Client: The target is a class I SAM-dependent methyltransferase from Eubacteriales.

Target sequence: MVYGLSCFAEIRDKKKLNIMSVGCGPCTELAAVDYLRNEGVLNYDQLDYRGIDPLGDVWKCIWTDIKTYFGDGIQFYPNDILQLVDIIVKHSWVPDVLIFQYVFSDMYKHSNEEEIIQFINKLAGFLNLYDEKPIYILCNDINLSKSMGGGREFFDILESKVENPKIVRKMHFDNINRDRHYEYGDQYNSNALVFNNITDDIRNAYNPFESCASAQILIKKERSD

Starting binder: MSKFLKVRLKAFKKLAKKYYKKYLAGKATSDESRAMDSLFQDVIDFAKFFFVEDDFNQILREV

Predicted structure:
Amino acid sequence: MVYGLSCFAEIRDKKKLNIMSVGCGPCTELAAVDYLRNEGVLNYDQLDYRGIDPLGDVWKCIWTDIKTYFGDGIQFYPNDILQLVDIIVKHSWVPDVLIFQYVFSDMYKHSNEEEIIQFINKLAGFLNLYDEKPIYILCNDINLSKSMGGGREFFDILESKVENPKIVRKMHFDNINRDRHYEYGDQYNSNALVFNNITDDIRNAYNPFESCASAQILIKKERSD
Amino acid sequence: MSKFLKVRLKAFKKLAKKYYKKYLAGKATSDESRAMDSLFQDVIDFAKFFFVEDDFNQILREV
């Protein structure tokens, strides 16, 4: 996510930055945004960050702490992700950057492909009709096939439905110890080695600690000429 | 360590205290399990990038 945000010069120089995080959960990408601001890579004076996540009852305790840290520019919607476009339209608040962090893999695990395709169609429909500013879409997910728990196949479906994208970049991040991977655009160095000292009880309960490969798509949806 | 990284570690500790043992025992609700799966994926990316893996491991050991 840090790499994707740093790639767009127009985002780097915005003084007011509007971000919508889809499936925001514990707000991982907000850590990346704050890091990049502190490093001078992002230069906003005002951040307006909104997150949508259906699991608000679990997340609310940490959302309160995040709002306290960042202040008035933070809002959370404890809504189904399928309601994203409706929320954007209802509040007349359109993001500069739309972020999907581990969303499609989670949707495939807990829903069905037809609902995901309908969501993508609705999102692309909005993106194709909207003509007031560029919108940047950043998707990051597990670099596996959908049947194996990955989300990257849905990136290509989304891309295929977005009309006249100005920038399309695809990349993947491999763990150095991985002996299976799927190519997705350019390879980027991965340092996603995690929790090497996890006990067997924990490892057997939640196996993704040993390695994580991710794929990313970056899309600039430009205004119509 | 930045102030926001401390907020993130505090948040992880809160959630681990509430849900981690339930998650390991298979007693978490569907929503709690889904949230914990998402949280661990988040930690993989976050802890490695910010060099805080030992802090997250210590929290898990203490829970």

Consultant: All structures and outcomes here are computed predictions, and none has been measured in an experiment.

Client: What does the binder mutation R8L do?

Consultant: R8, in helix 1, rests against target P26 and hydrogen-bonds to its backbone. The mutant ranks better and becomes the best design so far. Leucine meets target A31 and I66 instead, which suggests that this nonpolar patch suits a hydrophobic side chain better than a charged one.

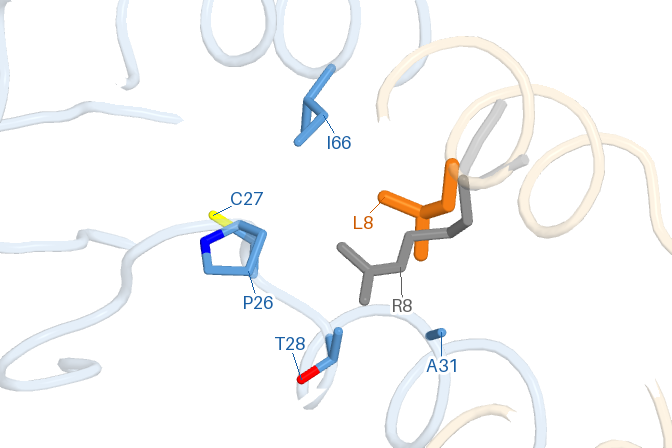
R8L near target P26, A31 and I66, with the old side chain gray, the new one orange and target residues blue. In every panel, a dashed line is a polar contact in that particular model; a bond that most other predictions lack is treated as absent in the text.

Client: And L15P, in the same helix?

Consultant: L15 lies against target W59 and I62. The predicted effect is strongly negative, so leucine stays. Proline keeps the I62 contact but loses W59. Lacking a backbone NH, it probably also disturbs the helix.

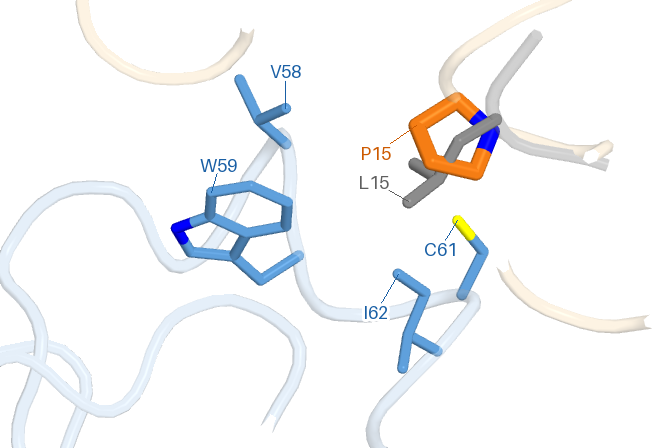
L15P beside target W59 and I62.

Client: How does A35V/S38M fare?

Consultant: In helix 2, A35 sits against target V58 and W59, while S38 only grazes W59. This mutant is inferior by the score and is dropped. Both new side chains reach target L55, methionine also meets D106, and the binder shifts position. The added bulk may be displacing it, though either mutation could be responsible.

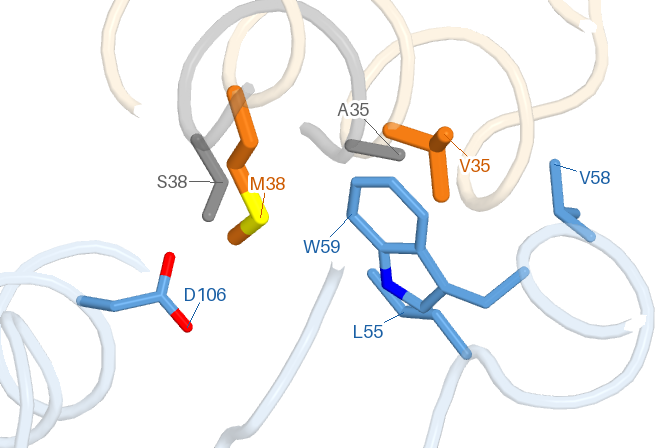
A35V/S38M with target L55, V58, W59 and D106.

Client: What about R34Y/K48L?

Consultant: Binder R34 touches target L55 and H110 and forms a salt bridge with D106. K48, further along helix 2, brushes target A192, L193 and C212. The calculation strongly disfavors the pair, so it is not kept. No reliable bound arrangement emerges, leaving no contacts to explain the result.

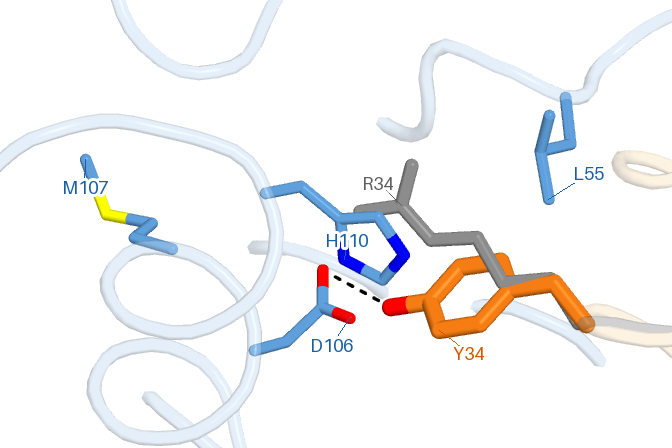
R34Y near target L55, D106 and H110.

Client: What happens with A35F/F56I?

Consultant: Binder A35 faces target V58 and W59, and F56, in helix 3, contacts target F195. The mutant ranks far worse and is set aside. Its placement is uncertain too. A phenyl ring may be too large for position 35, but the change at 56 could also matter.

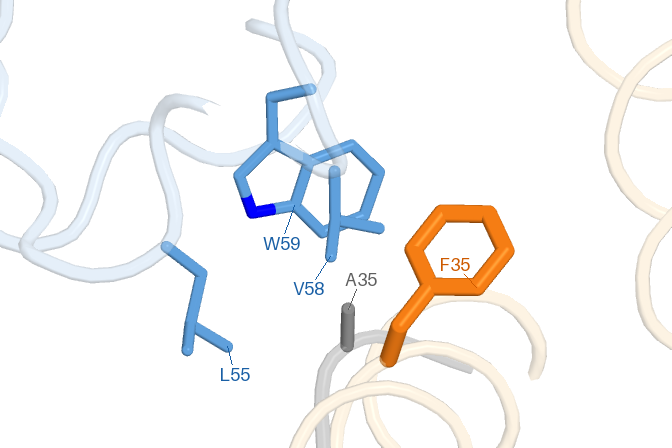
A35F beside target L55, V58 and W59.

Client: And R34W/F49W?

Consultant: R34 has its salt bridge to target D106, while F49, in helix 2, leans on target V2 and Y35. By the score this is far inferior to the best design so far, which stands. W34 keeps arginine's neighbors and hydrogen-bonds to D106, but W49 has no stable contact with the target. Either large ring could be a poor fit.

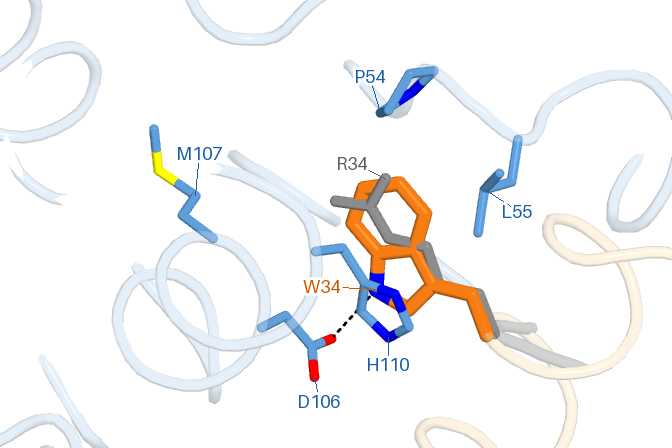
R34W with target L55, D106 and H110.

Client: How does D42H/N57E compare?

Consultant: D42, in helix 2, touches target P26 and T28. N57, in helix 3, only skims target F195, N197 and I198. The predicted effect is positive, and both mutations carry forward. Histidine adds contacts with target Q101 and Y102, hydrogen-bonding to T28 and the Q101 backbone, while E57 settles against I198. A ring that both fills space and makes hydrogen bonds plausibly suits this partly polar site, though its contribution is not isolated.

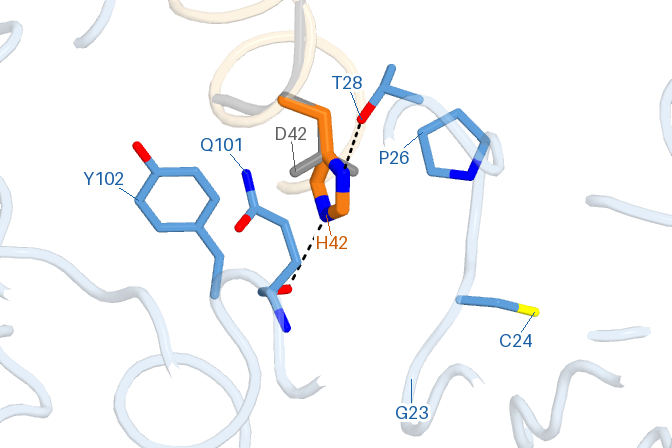
D42H among target P26, T28, Q101 and Y102.

Client: What does F12I/D45P do?

Consultant: F12, in helix 1, contacts target P26. D45, in helix 2, hydrogen-bonds to target Q101 and Y102. The mutant is favored by the calculation and becomes the best design so far. I12 only brushes target I62, and P45 rests on Y102 without those hydrogen bonds. Helix 1 contacts also rearrange, with L8 gaining target T28 and losing I66. Removing a partly buried charge might help, but the contacts do not clearly explain the gain.

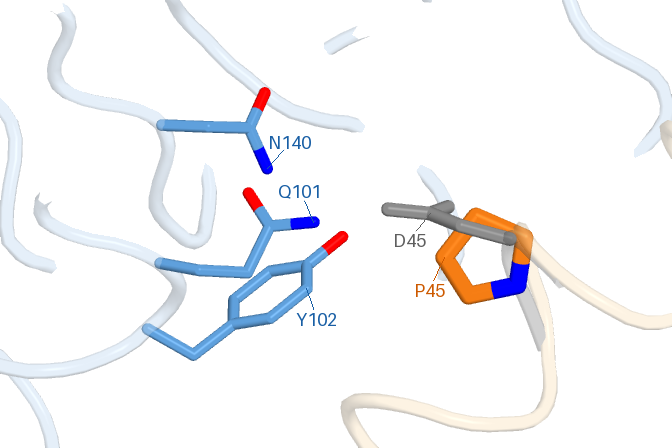
D45P beside target Q101, Y102 and N140.

Client: And F51G/E57N?

Consultant: F51, in a binder loop, has no lasting target contact. E57 touches target F195 and I198, hydrogen-bonding to the latter's backbone. This mutant is superior by the score, and both mutations are kept. The restored N57 bonds to the backbone of target N197, while G51 makes no steady contact either. Glycine may ease the turn between helices, but the two effects cannot be separated.

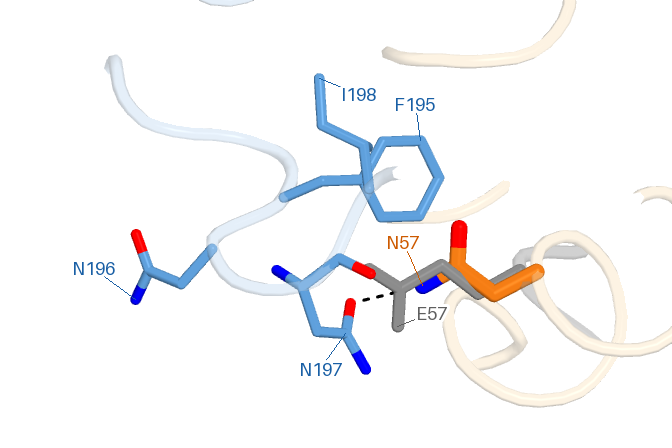
E57N near target F195, N197 and I198.

Client: What about L39F/F40M?

Consultant: In helix 2, L39 lies against target P26 and W59, and F40 against target I202 and Y206. The ranking is essentially unchanged, so the best design so far stays. F39 retains W59 and M40 retains Y206, each losing its other partner, while binder A35 gains target L55. These positions seem to tolerate some hydrophobic variation.

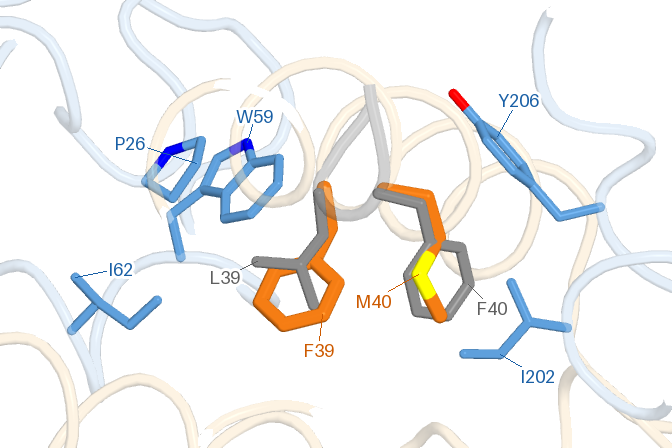
L39F/F40M with target P26, W59, I202 and Y206.

Client: How does L15V/Y19F do?

Consultant: Binder L15 now touches target V58, W59, C61 and I62, and Y19, a helical turn away, touches V58. The predicted effect is neutral, and neither is adopted. Valine keeps only I62, while phenylalanine still meets V58. Proline at 15 also kept only I62, so its poor result more likely reflects backbone disruption than lost packing.

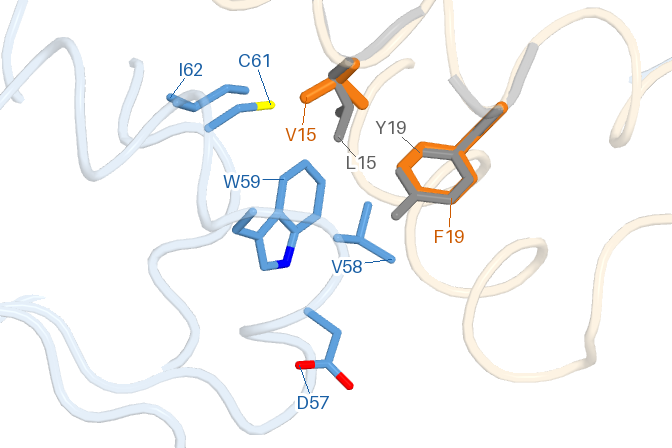
L15V/Y19F beside target V58, W59, C61 and I62.

Client: And R34A/F49Y?

Consultant: Binder R34 pairs with target D106 and touches L55 and H110; binder F49 contacts target V2 and Y35. The mutant ranks about level and is not carried forward. Alanine hardly reaches L55, tyrosine keeps only V2, and binder D37 loses its salt bridge to target K109. Both salt bridges therefore look dispensable, unless tyrosine compensates. The earlier aromatic mutants at 34 probably suffer from bulk or from their accompanying mutations.

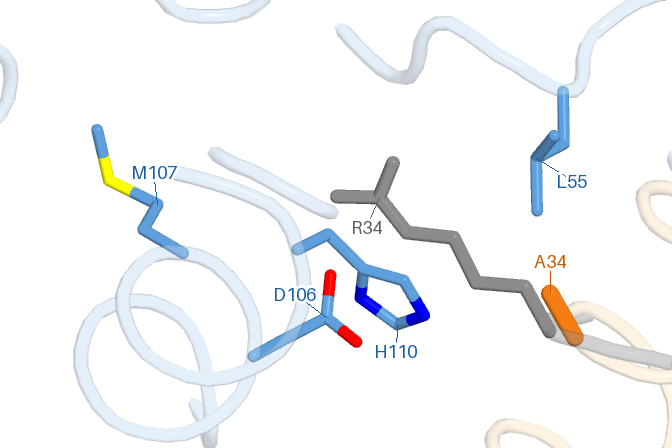
R34A near target L55, D106 and H110.

Client: What happens with A35L/N57L?

Consultant: Binder A35 nestles against target V58 and W59, and binder N57 bonds to the target's N197 backbone. The predicted effect is strongly negative, so both stay as they are. L35 touches the same residues as alanine, while L57 trades the hydrogen bond for contact with target F195. Crowding at 35, the lost bond, or both could account for it.

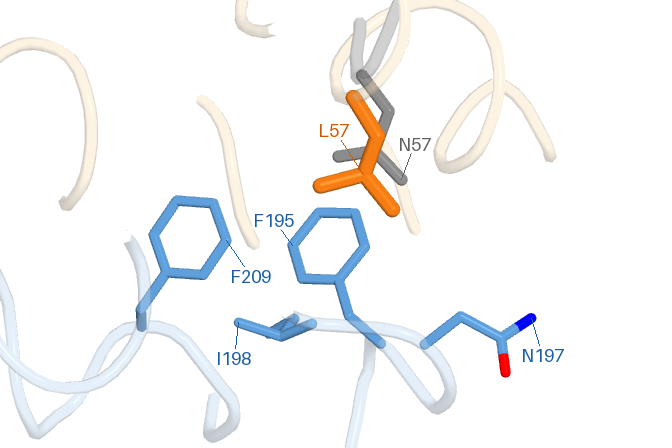
N57L with target F195, N197 and I198.

Client: How about A35T/L39F?

Consultant: A35 contacts target V58 and W59, and binder L39 contacts target P26 and W59. The calculation disfavors this mutant, and it is dropped. Threonine keeps alanine's partners, while F39 loses P26. Since L39F is tolerated alongside F40M, suspicion falls on threonine, whose branched, polar side chain may fit poorly in a helix pressed against a nonpolar surface.

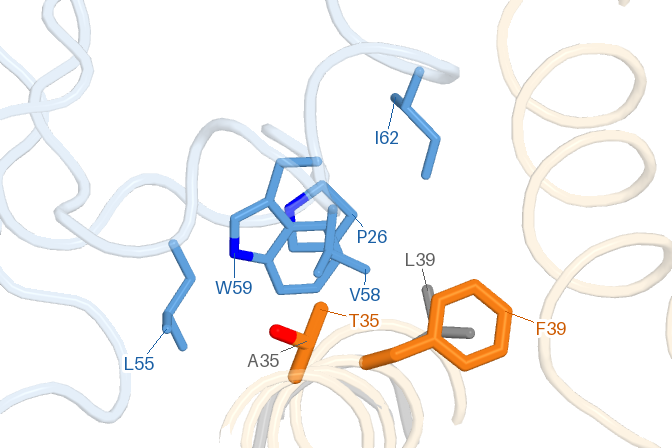
A35T/L39F beside target P26, V58 and W59.

Client: And I12E/L24F?

Consultant: In helix 1, I12 lightly touches target I62, and L24 contacts target D201. The mutant ranks worse and is not kept. F24 adds target I202 and A205, but E12 has no stable contact, binder V7 and A11 lose target D65, and binder L8 loses target T28. A charge near the nonpolar face may unsettle helix 1, although the larger ring could also move it.

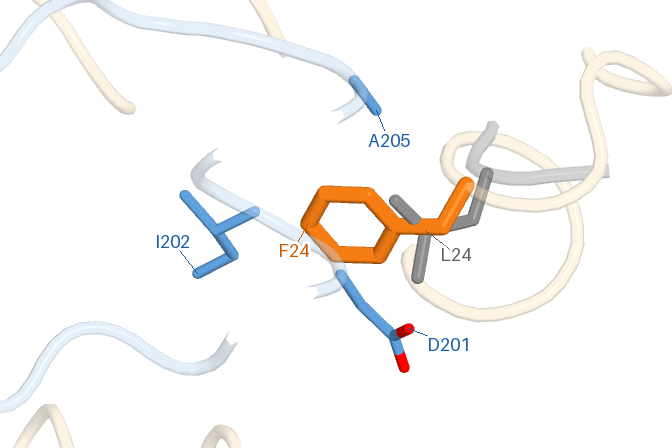
L24F near target D201, I202 and A205.

Client: Which design is best overall?

Consultant: It carries R8L/F12I/D42H/D45P/F51G, with position 57 back at asparagine. It ranks far better than the start, and its interface is predicted with confidence.

Final binder: MSKFLKVLLKAIKKLAKKYYKKYLAGKATSDESRAMDSLFQHVIPFAKFFGVEDDFNQILREV

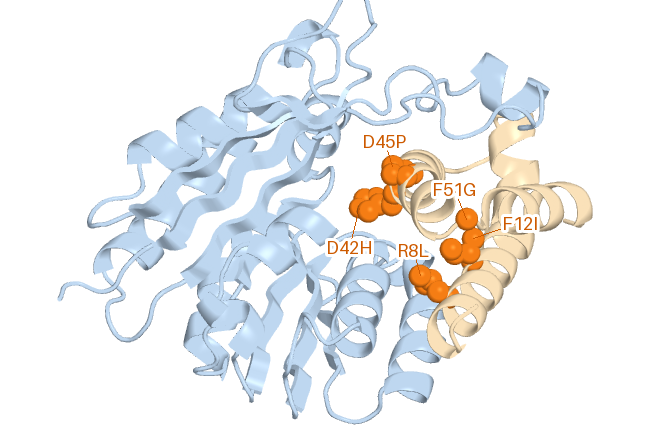
The final complex, with the target pale blue, the binder pale orange and side chains that differ from the start as orange spheres.

Client: What does this target want from a binder?

Consultant: The predictions favor a largely hydrophobic face with a few well-placed polar groups. On helix 1, F4 covers the target patch around A31, I66 and Y69, leucine is preferred to arginine at 8, and an aliphatic residue at 15 meets target I62.

On helix 2, they favor a small alanine at 35 against target V58 and W59, hydrophobic residues at 39 and 40 toward target W59 and Y206, and histidine at 42 bonding to the target's Q101 backbone. Binder P45 rests on target Y102, while the binder's aromatic F46, F49 and F50 cover the region around target A31 and Y35. On helix 3, F56 meets target F195, and a polar residue at 57 can bond to the target backbone. Most of these preferences rest on paired mutations or modelled contacts alone.

The predictions argue against proline at 15 and against enlarging 35, since every mutant that does so ranks worse. With less certainty, they also discourage aromatic rings at 34, tryptophan at 49 and glutamate at 12.